Designing a minibinder for a tRNA 2-thiouridine-synthesizing protein

A tryptophan ends the chain of the tRNA 2-thiouridine-synthesizing protein from Pseudoalteromonas, placing a broad aromatic ring just past a short strand. This protein is our target, and its partner is a 90-residue minibinder. Every structure and outcome described here comes from computational prediction, and none has been measured.

Target sequence: MNTVHMLSKPYSYYSTIQLDKLIASNDALLLIGDACYDHASYMGLSDKCYMLESCATARAISVDTGINLISDIEWVALVDNAKKSITW

Starting binder: GRVRVRIEILEHIRRGGSIYYTLRLMVFEEDGEEPIEFPEMTPKAPTPEEVIKAFEEWLEELSPENAEMFARLFGFKSVEELIEAVRRAQ

Co-folded model of the target and the binder:
Amino acid sequence: MNTVHMLSKPYSYYSTIQLDKLIASNDALLLIGDACYDHASYMGLSDKCYMLESCATARAISVDTGINLISDIEWVALVDNAKKSITW
Amino acid sequence: GRVRVRIEILEHIRRGGSIYYTLRLMVFEEDGEEPIEFPEMTPKAPTPEEVIKAFEEWLEELSPENAEMFARLFGFKSVEELIEAVRRAQ
Repeated sequence: MNTVHMLSKPYSYYSTIQLDKLIASNDALLLIGDACYDHASYMGLSDKCYMLESCATARAISVDTGINLISDIEWVALVDNAKKSITW
Repeated sequence: GRVRVRIEILEHIRRGGSIYYTLRLMVFEEDGEEPIEFPEMTPKAPTPEEVIKAFEEWLEELSPENAEMFARLFGFKSVEELIEAVRRAQ
């Protein structure tokens, strides 16, 4: 895994930068904050799309979304195993 | 709309005194004073050179047309021009 993209805003926030064209095939997405509400849209950008469990719980987002939920410890591991991260 | 871009390599100091660097591109609308939120790249590297290398590697992971689209979005004529500007920011 080359890059972890950390996304904290609703999907429409990134429309002007054409985020879909800036995610490479080996990259992963991590949804935090309000990005979690748009998990379905973000899942269309990458097969490796994760959502922080604490953010999902705080927002009452259903665990049966099909997205991979990760803990804070798994978040640290995800970033540690990547060559780099980009926060958008 | 036209955009204005500021490129910064930022030094961060942890509690223990260790230092790391990030690369930030700050984009503003032509009449705006508040930046549009930008990518901040956090490689596992303690030097500005390694941050710049991580940025170049990211552009290489994109298709050539998408890398050129990114450069033009931020007001550069080409990926080469963007990379030169980033290297000058150290």

At the start, the binder's third strand pairs with the target's backbone at Ser85 and Thr87. Binder Pro39, Trp58 and Phe70 gather around that tryptophan, Trp88, while the binder's second helix lies across target Ile17, Gln18, Lys21 and Leu22. Each candidate makes one substitution in the baseline, the best binder so far.

What does P43I do in the third strand, where proline only grazes target Lys83 and Lys84? The candidate ranks far better and becomes the baseline. Ile43 rests against target Ile86, and binder Pro39 moves from target Trp88 to Tyr13, Tyr14 and Ile17. The backbone hydrogen bonds from binder Glu40 to target Thr87 and from binder Thr42 to target Ser85 are lost. Isoleucine probably helps by suiting a strand better than proline while offering more nonpolar surface.

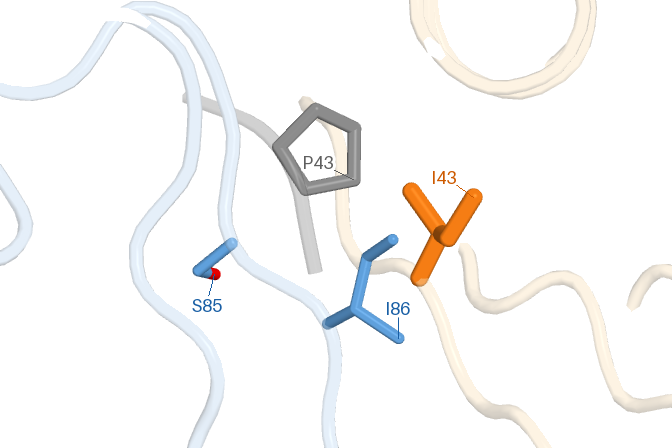
P43I beside target Ser85 and Ile86, with the old binder laid onto the new pose, the old side chain gray, the new one orange and target residues blue. Throughout, dashed lines are the polar contacts of just the one model drawn; the text counts only contacts that most of the models share.

How does W58T fare in the first helix, where tryptophan touches target Leu22, Lys84, Ile86 and Trp88 and hydrogen-bonds to the Leu22 backbone? The predicted loss is large, so Trp58 stays. Threonine reaches only Lys84, touching it and forming a hydrogen bond, and binder Pro39 loses its new contacts. A small polar side chain apparently cannot replace a ring that spans this nonpolar patch.

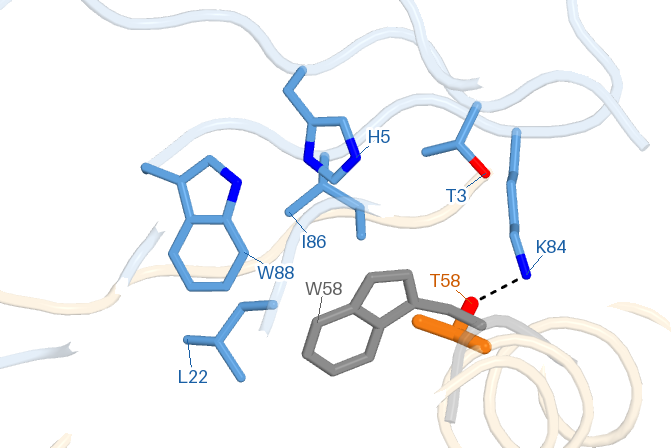
W58T among target residues including Leu22, Lys84, Ile86 and Trp88.

In the binder's second helix, Asn66 leans on target Lys21 and hydrogen-bonds to its backbone. What follows from N66L? By the model, this candidate is far less likely to bind, and it is dropped. No reliable bound arrangement emerges, so there are no new contacts to read. Leucine is similar in size but lacks the amide, which suggests that the hydrogen bond matters.

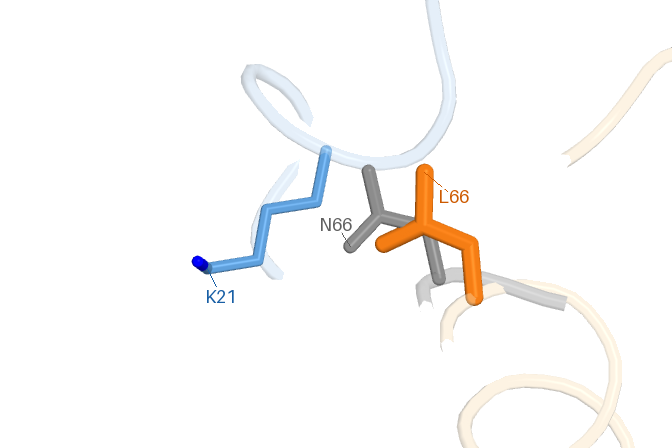
N66L with target Lys21.

Binder Thr42, in the third strand, now pairs its backbone with target Thr87. Does T42S make a difference? It ranks about the same, and the baseline stands. Serine makes the same bond, as one might expect of an interaction that uses no side-chain atoms.

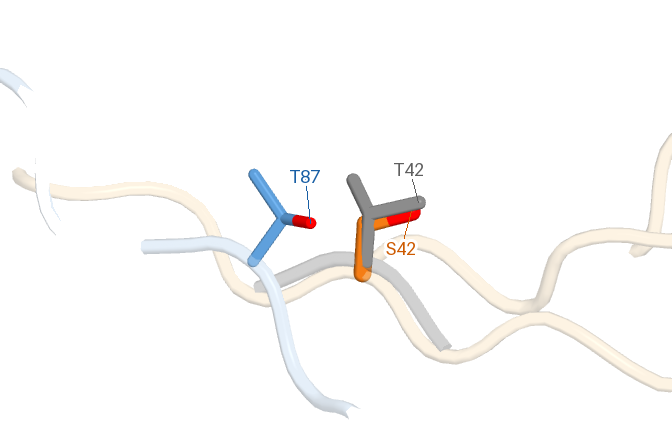
T42S beside target Thr87.

What about A54S, which adds a hydroxyl to a first-helix alanine touching target Lys84? There is no clear predicted gain or loss, and alanine is kept. Serine still touches Lys84, and binder Glu61 gains a hydrogen bond to target Asn2. Either small side chain seems to fit.

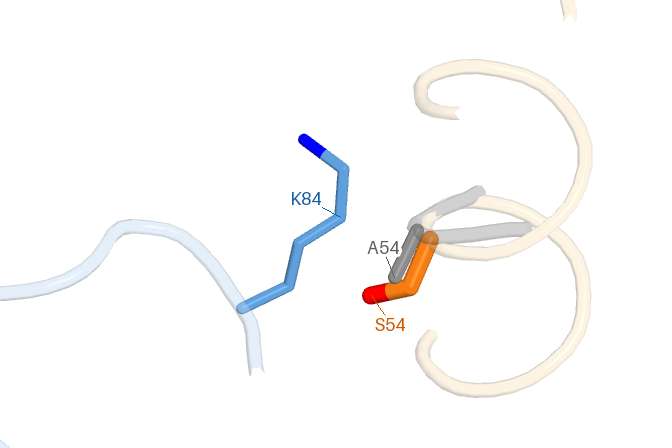
A54S next to target Lys84.

Binder Phe70 reaches from the second helix to target Leu22 and Trp88. Where does F70R rank? It ranks far worse and is set aside. The model cannot place this binder with confidence, plausibly because a charged group is costly to bury against leucine and tryptophan.

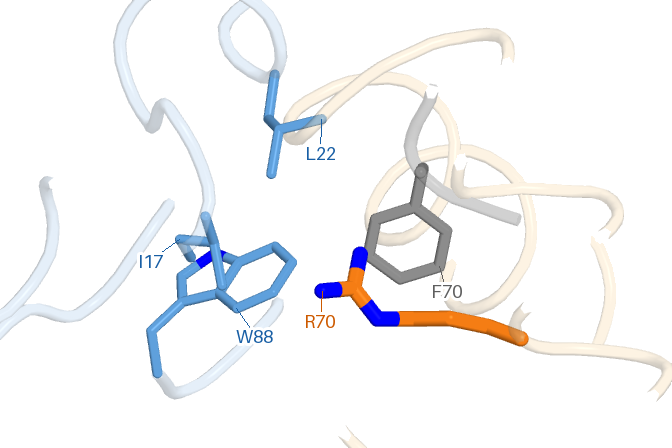
F70R laid onto the earlier design's pose, with target Ile17, Leu22 and Trp88.

What happens with M41K, at a third-strand methionine lying against target Ile86 and Trp88? The result is a large predicted loss, and Met41 remains. Here too the bound arrangement is uncertain. Lysine is long and flexible like methionine, so its charged tip is the likely problem on this nonpolar surface.

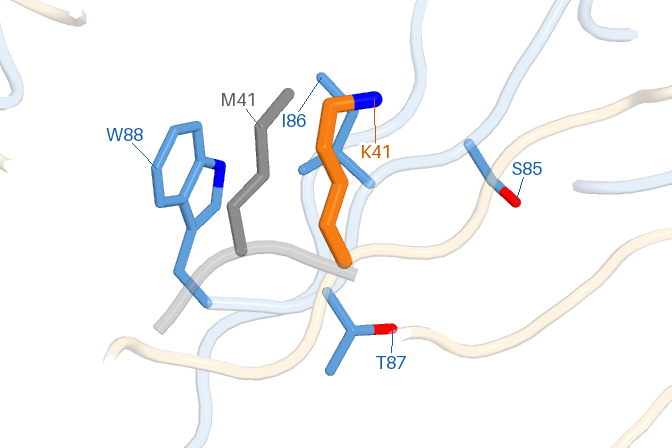
M41K laid onto the earlier design's pose, alongside target Ser85 through Trp88.

How does I43N compare with the baseline, whose third-strand isoleucine contacts target Ile86? It ranks worse and is not kept. The binder shifts, bringing its Asn43 and Met41 against target Lys84 and restoring the backbone bond from its Glu40 to target Thr87. Binder Pro39 trades target Tyr13 and Tyr14 for Trp88, and binder Phe38 leaves target Ile17. A polar amide is probably a poor replacement for isoleucine's nonpolar bulk.

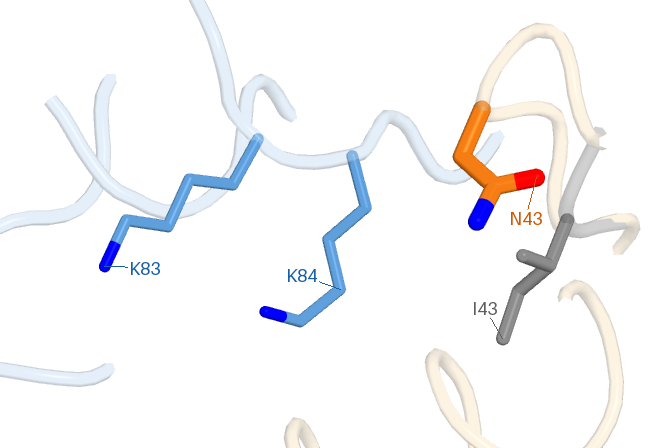
I43N near target Lys83 and Lys84, with the old binder laid onto the new pose.

And I43T, which swaps the same isoleucine against target Ile86 for a smaller, similarly branched residue? By the model it is less likely to bind, so Ile43 stays. Threonine finds no lasting target contact, and binder Trp58 loses its hydrogen bond to target Leu22. Binder Pro39 gains contact with target Trp88, while binder Glu61 exchanges packing against target Asn2 for a hydrogen bond. Since threonine also suits strands, the position seems to need nonpolar bulk beyond any backbone preference.

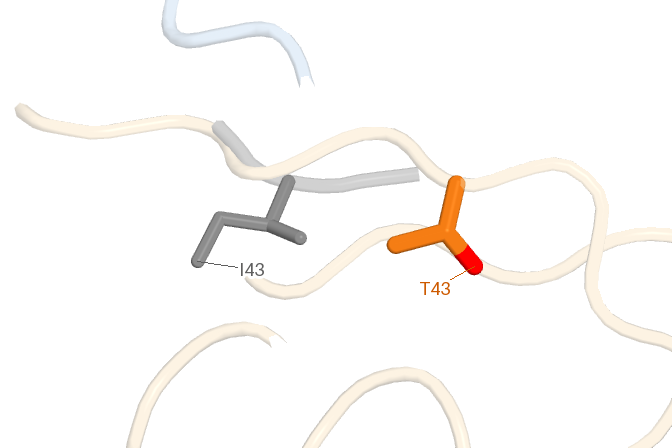
I43T with the old binder laid onto the new pose and no target residue near enough to draw.

Earlier in that strand, binder Pro39 sits against target Tyr13, Tyr14 and Ile17. What does P39M bring? It brings a predicted gain and joins P43I in the baseline. The binder shifts, and Met39 settles on target Ile86 and Trp88. Hydrogen bonds form from binder Tyr20 to target Asp80, from binder Glu37 to target Thr16, and between the backbones of binder Glu40 and target Thr87. Binder Thr42 switches from target Thr87 back to Ser85, binder Phe38 leaves target Ile17, and binder Met41 leaves target Trp88. Methionine may cover the nonpolar patch well while allowing the original strand pairing, though so much moves that the cause is uncertain.

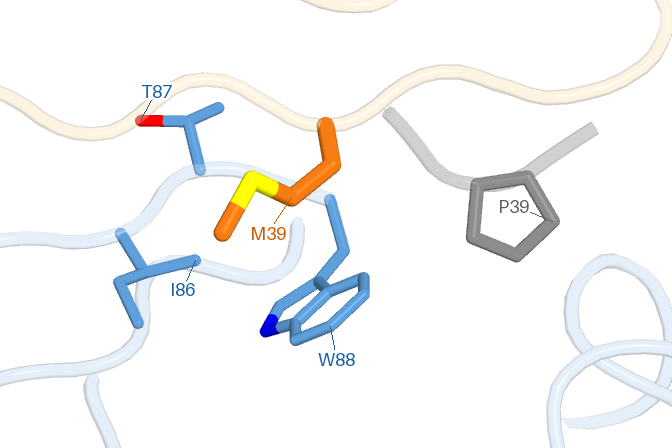
P39M with target Ile86, Thr87 and Trp88, the old binder laid onto the new pose.

Does I19P matter, at a second-strand position with no persistent target contact? The ranking is essentially unchanged, and isoleucine is retained. Proline makes no stable contact either. Although it often disrupts strands, it appears tolerated here, away from the interface.

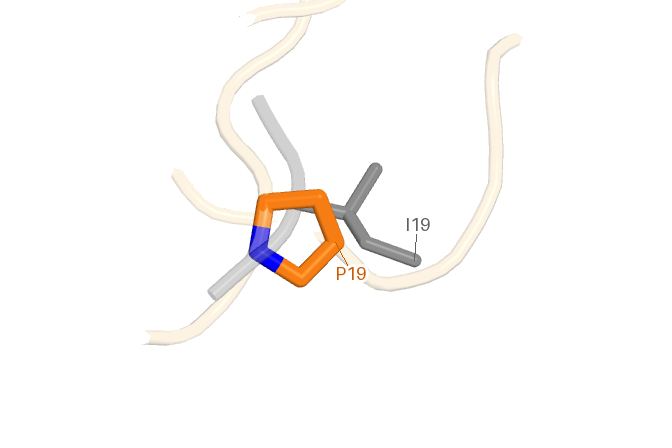
I19P, with no target residue close enough to show.

Binder Leu73, in the second helix, touches target Thr16 and Ile17. How does L73N turn out? By the model it is about as likely to bind, so the baseline holds. Asparagine keeps only the Ile17 contact, and binder Glu37 loses its bond to target Thr16. This part of the site seems not to require a nonpolar partner.

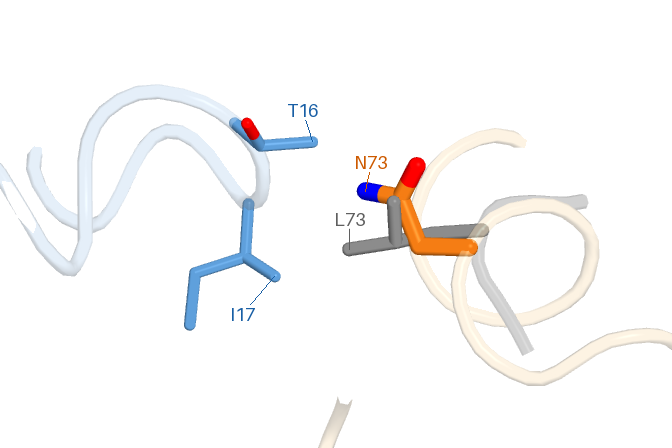
L73N beside target Thr16 and Ile17.

What is the effect of Y20D, where the second-strand tyrosine hydrogen-bonds to target Asp80? The candidate ranks roughly level with the baseline and is not adopted. Aspartate has no regular partner on the target, which suggests that the tyrosine's bond contributes little.

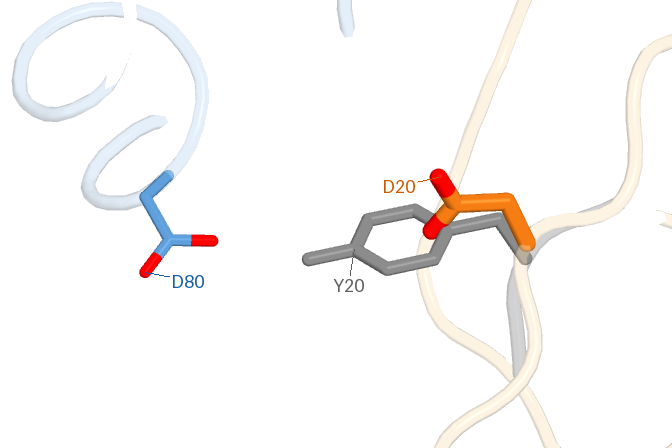
Y20D with target Asp80.

With binder Thr42 paired to the backbone of target Ser85, what does T42L change? The ranking hardly moves, and threonine stays. Leucine preserves the pairing, while binder Phe38 gains contact with target Thr87 and Trp88 and binder Glu40 stops resting against that threonine. As with serine, the backbone seems to do the work here.

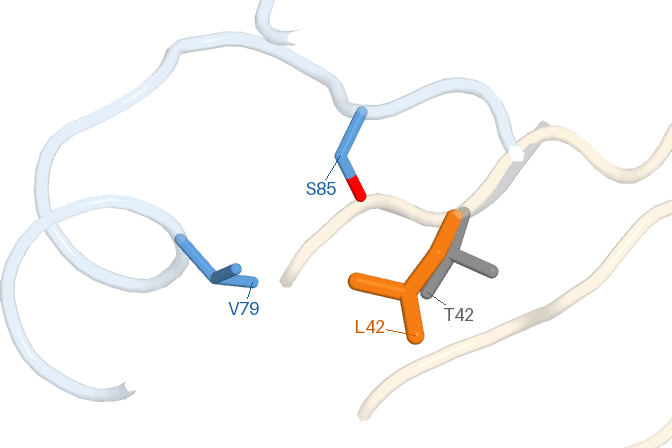
T42L near target Val79 and Ser85.

How does R6K fare in the first strand, where arginine has no consistent target contact? It ranks much the same and is not carried forward. Lysine also stays clear of the target and preserves the charge, which probably explains the result.

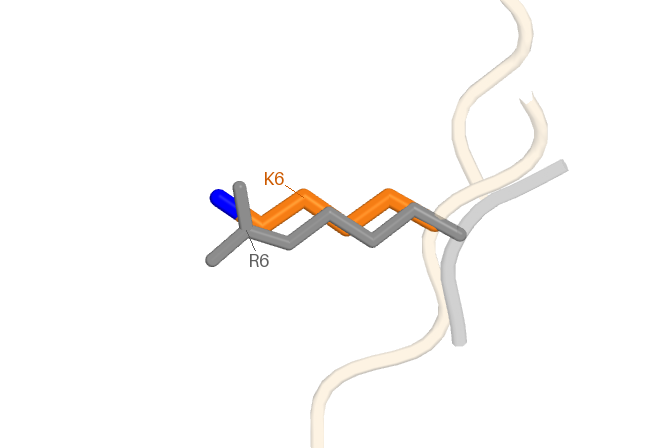
R6K, with no target residue within drawing range.

Binder Phe70 still lies against target Leu22 and Trp88. What does F70R do now that the baseline carries Met39? The predicted loss is again large, and phenylalanine is kept. This time arginine can be placed, hydrogen-bonding to the backbone of target Ile17, but the ring's contacts are gone. Binder Glu37, Glu40 and Met69 also lose their hydrogen bond to target Thr16, packing on target Thr87 and packing on target Leu22, respectively. The new bond apparently cannot repay the lost nonpolar contact.

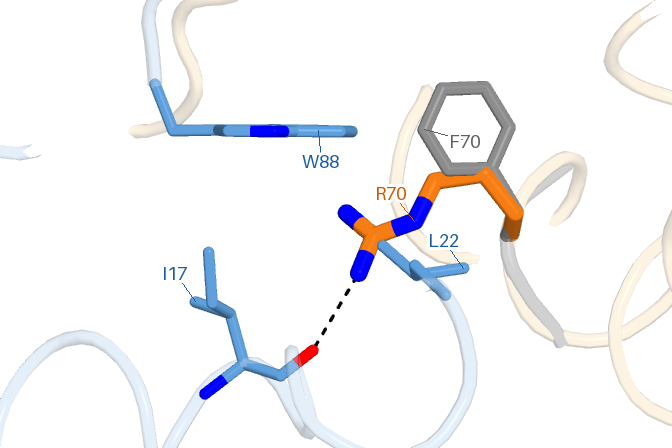
F70R with target Ile17, Leu22 and Trp88.

The best design overall carries P43I and P39M. It ranks far better than the start, and its interface is predicted with confidence.

Final binder: GRVRVRIEILEHIRRGGSIYYTLRLMVFEEDGEEPIEFMEMTIKAPTPEEVIKAFEEWLEELSPENAEMFARLFGFKSVEELIEAVRRAQ

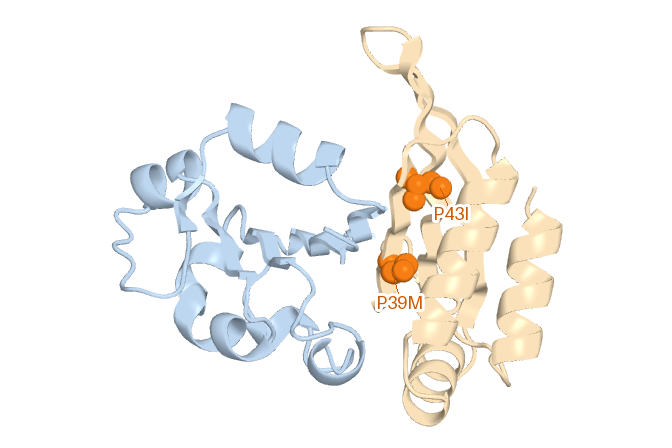
The final complex, with the target pale blue, the binder pale orange and the side chains changed by P39M and P43I as orange spheres.

The predictions favor a binder that pairs a strand with target Ser85 and Thr87 and covers target Leu22, Ile86 and Trp88 with large nonpolar side chains. On the binder, that means methionines at 39 and 41 and the aromatic rings of Trp58 and Phe70. At binder position 43, which finally rests against target Lys84, isoleucine is favored over proline, asparagine and threonine. At 66, the model prefers asparagine, able to hydrogen-bond to the backbone of target Lys21, over leucine.

Binder positions 6, 19, 20, 42, 54 and 73 accept the substitutions tried with little predicted effect. The choices to avoid, by the model, are proline at 39 or 43, small polar residues at 43 or 58, positive charge at 41 or 70, and a nonpolar replacement for the amide at 66.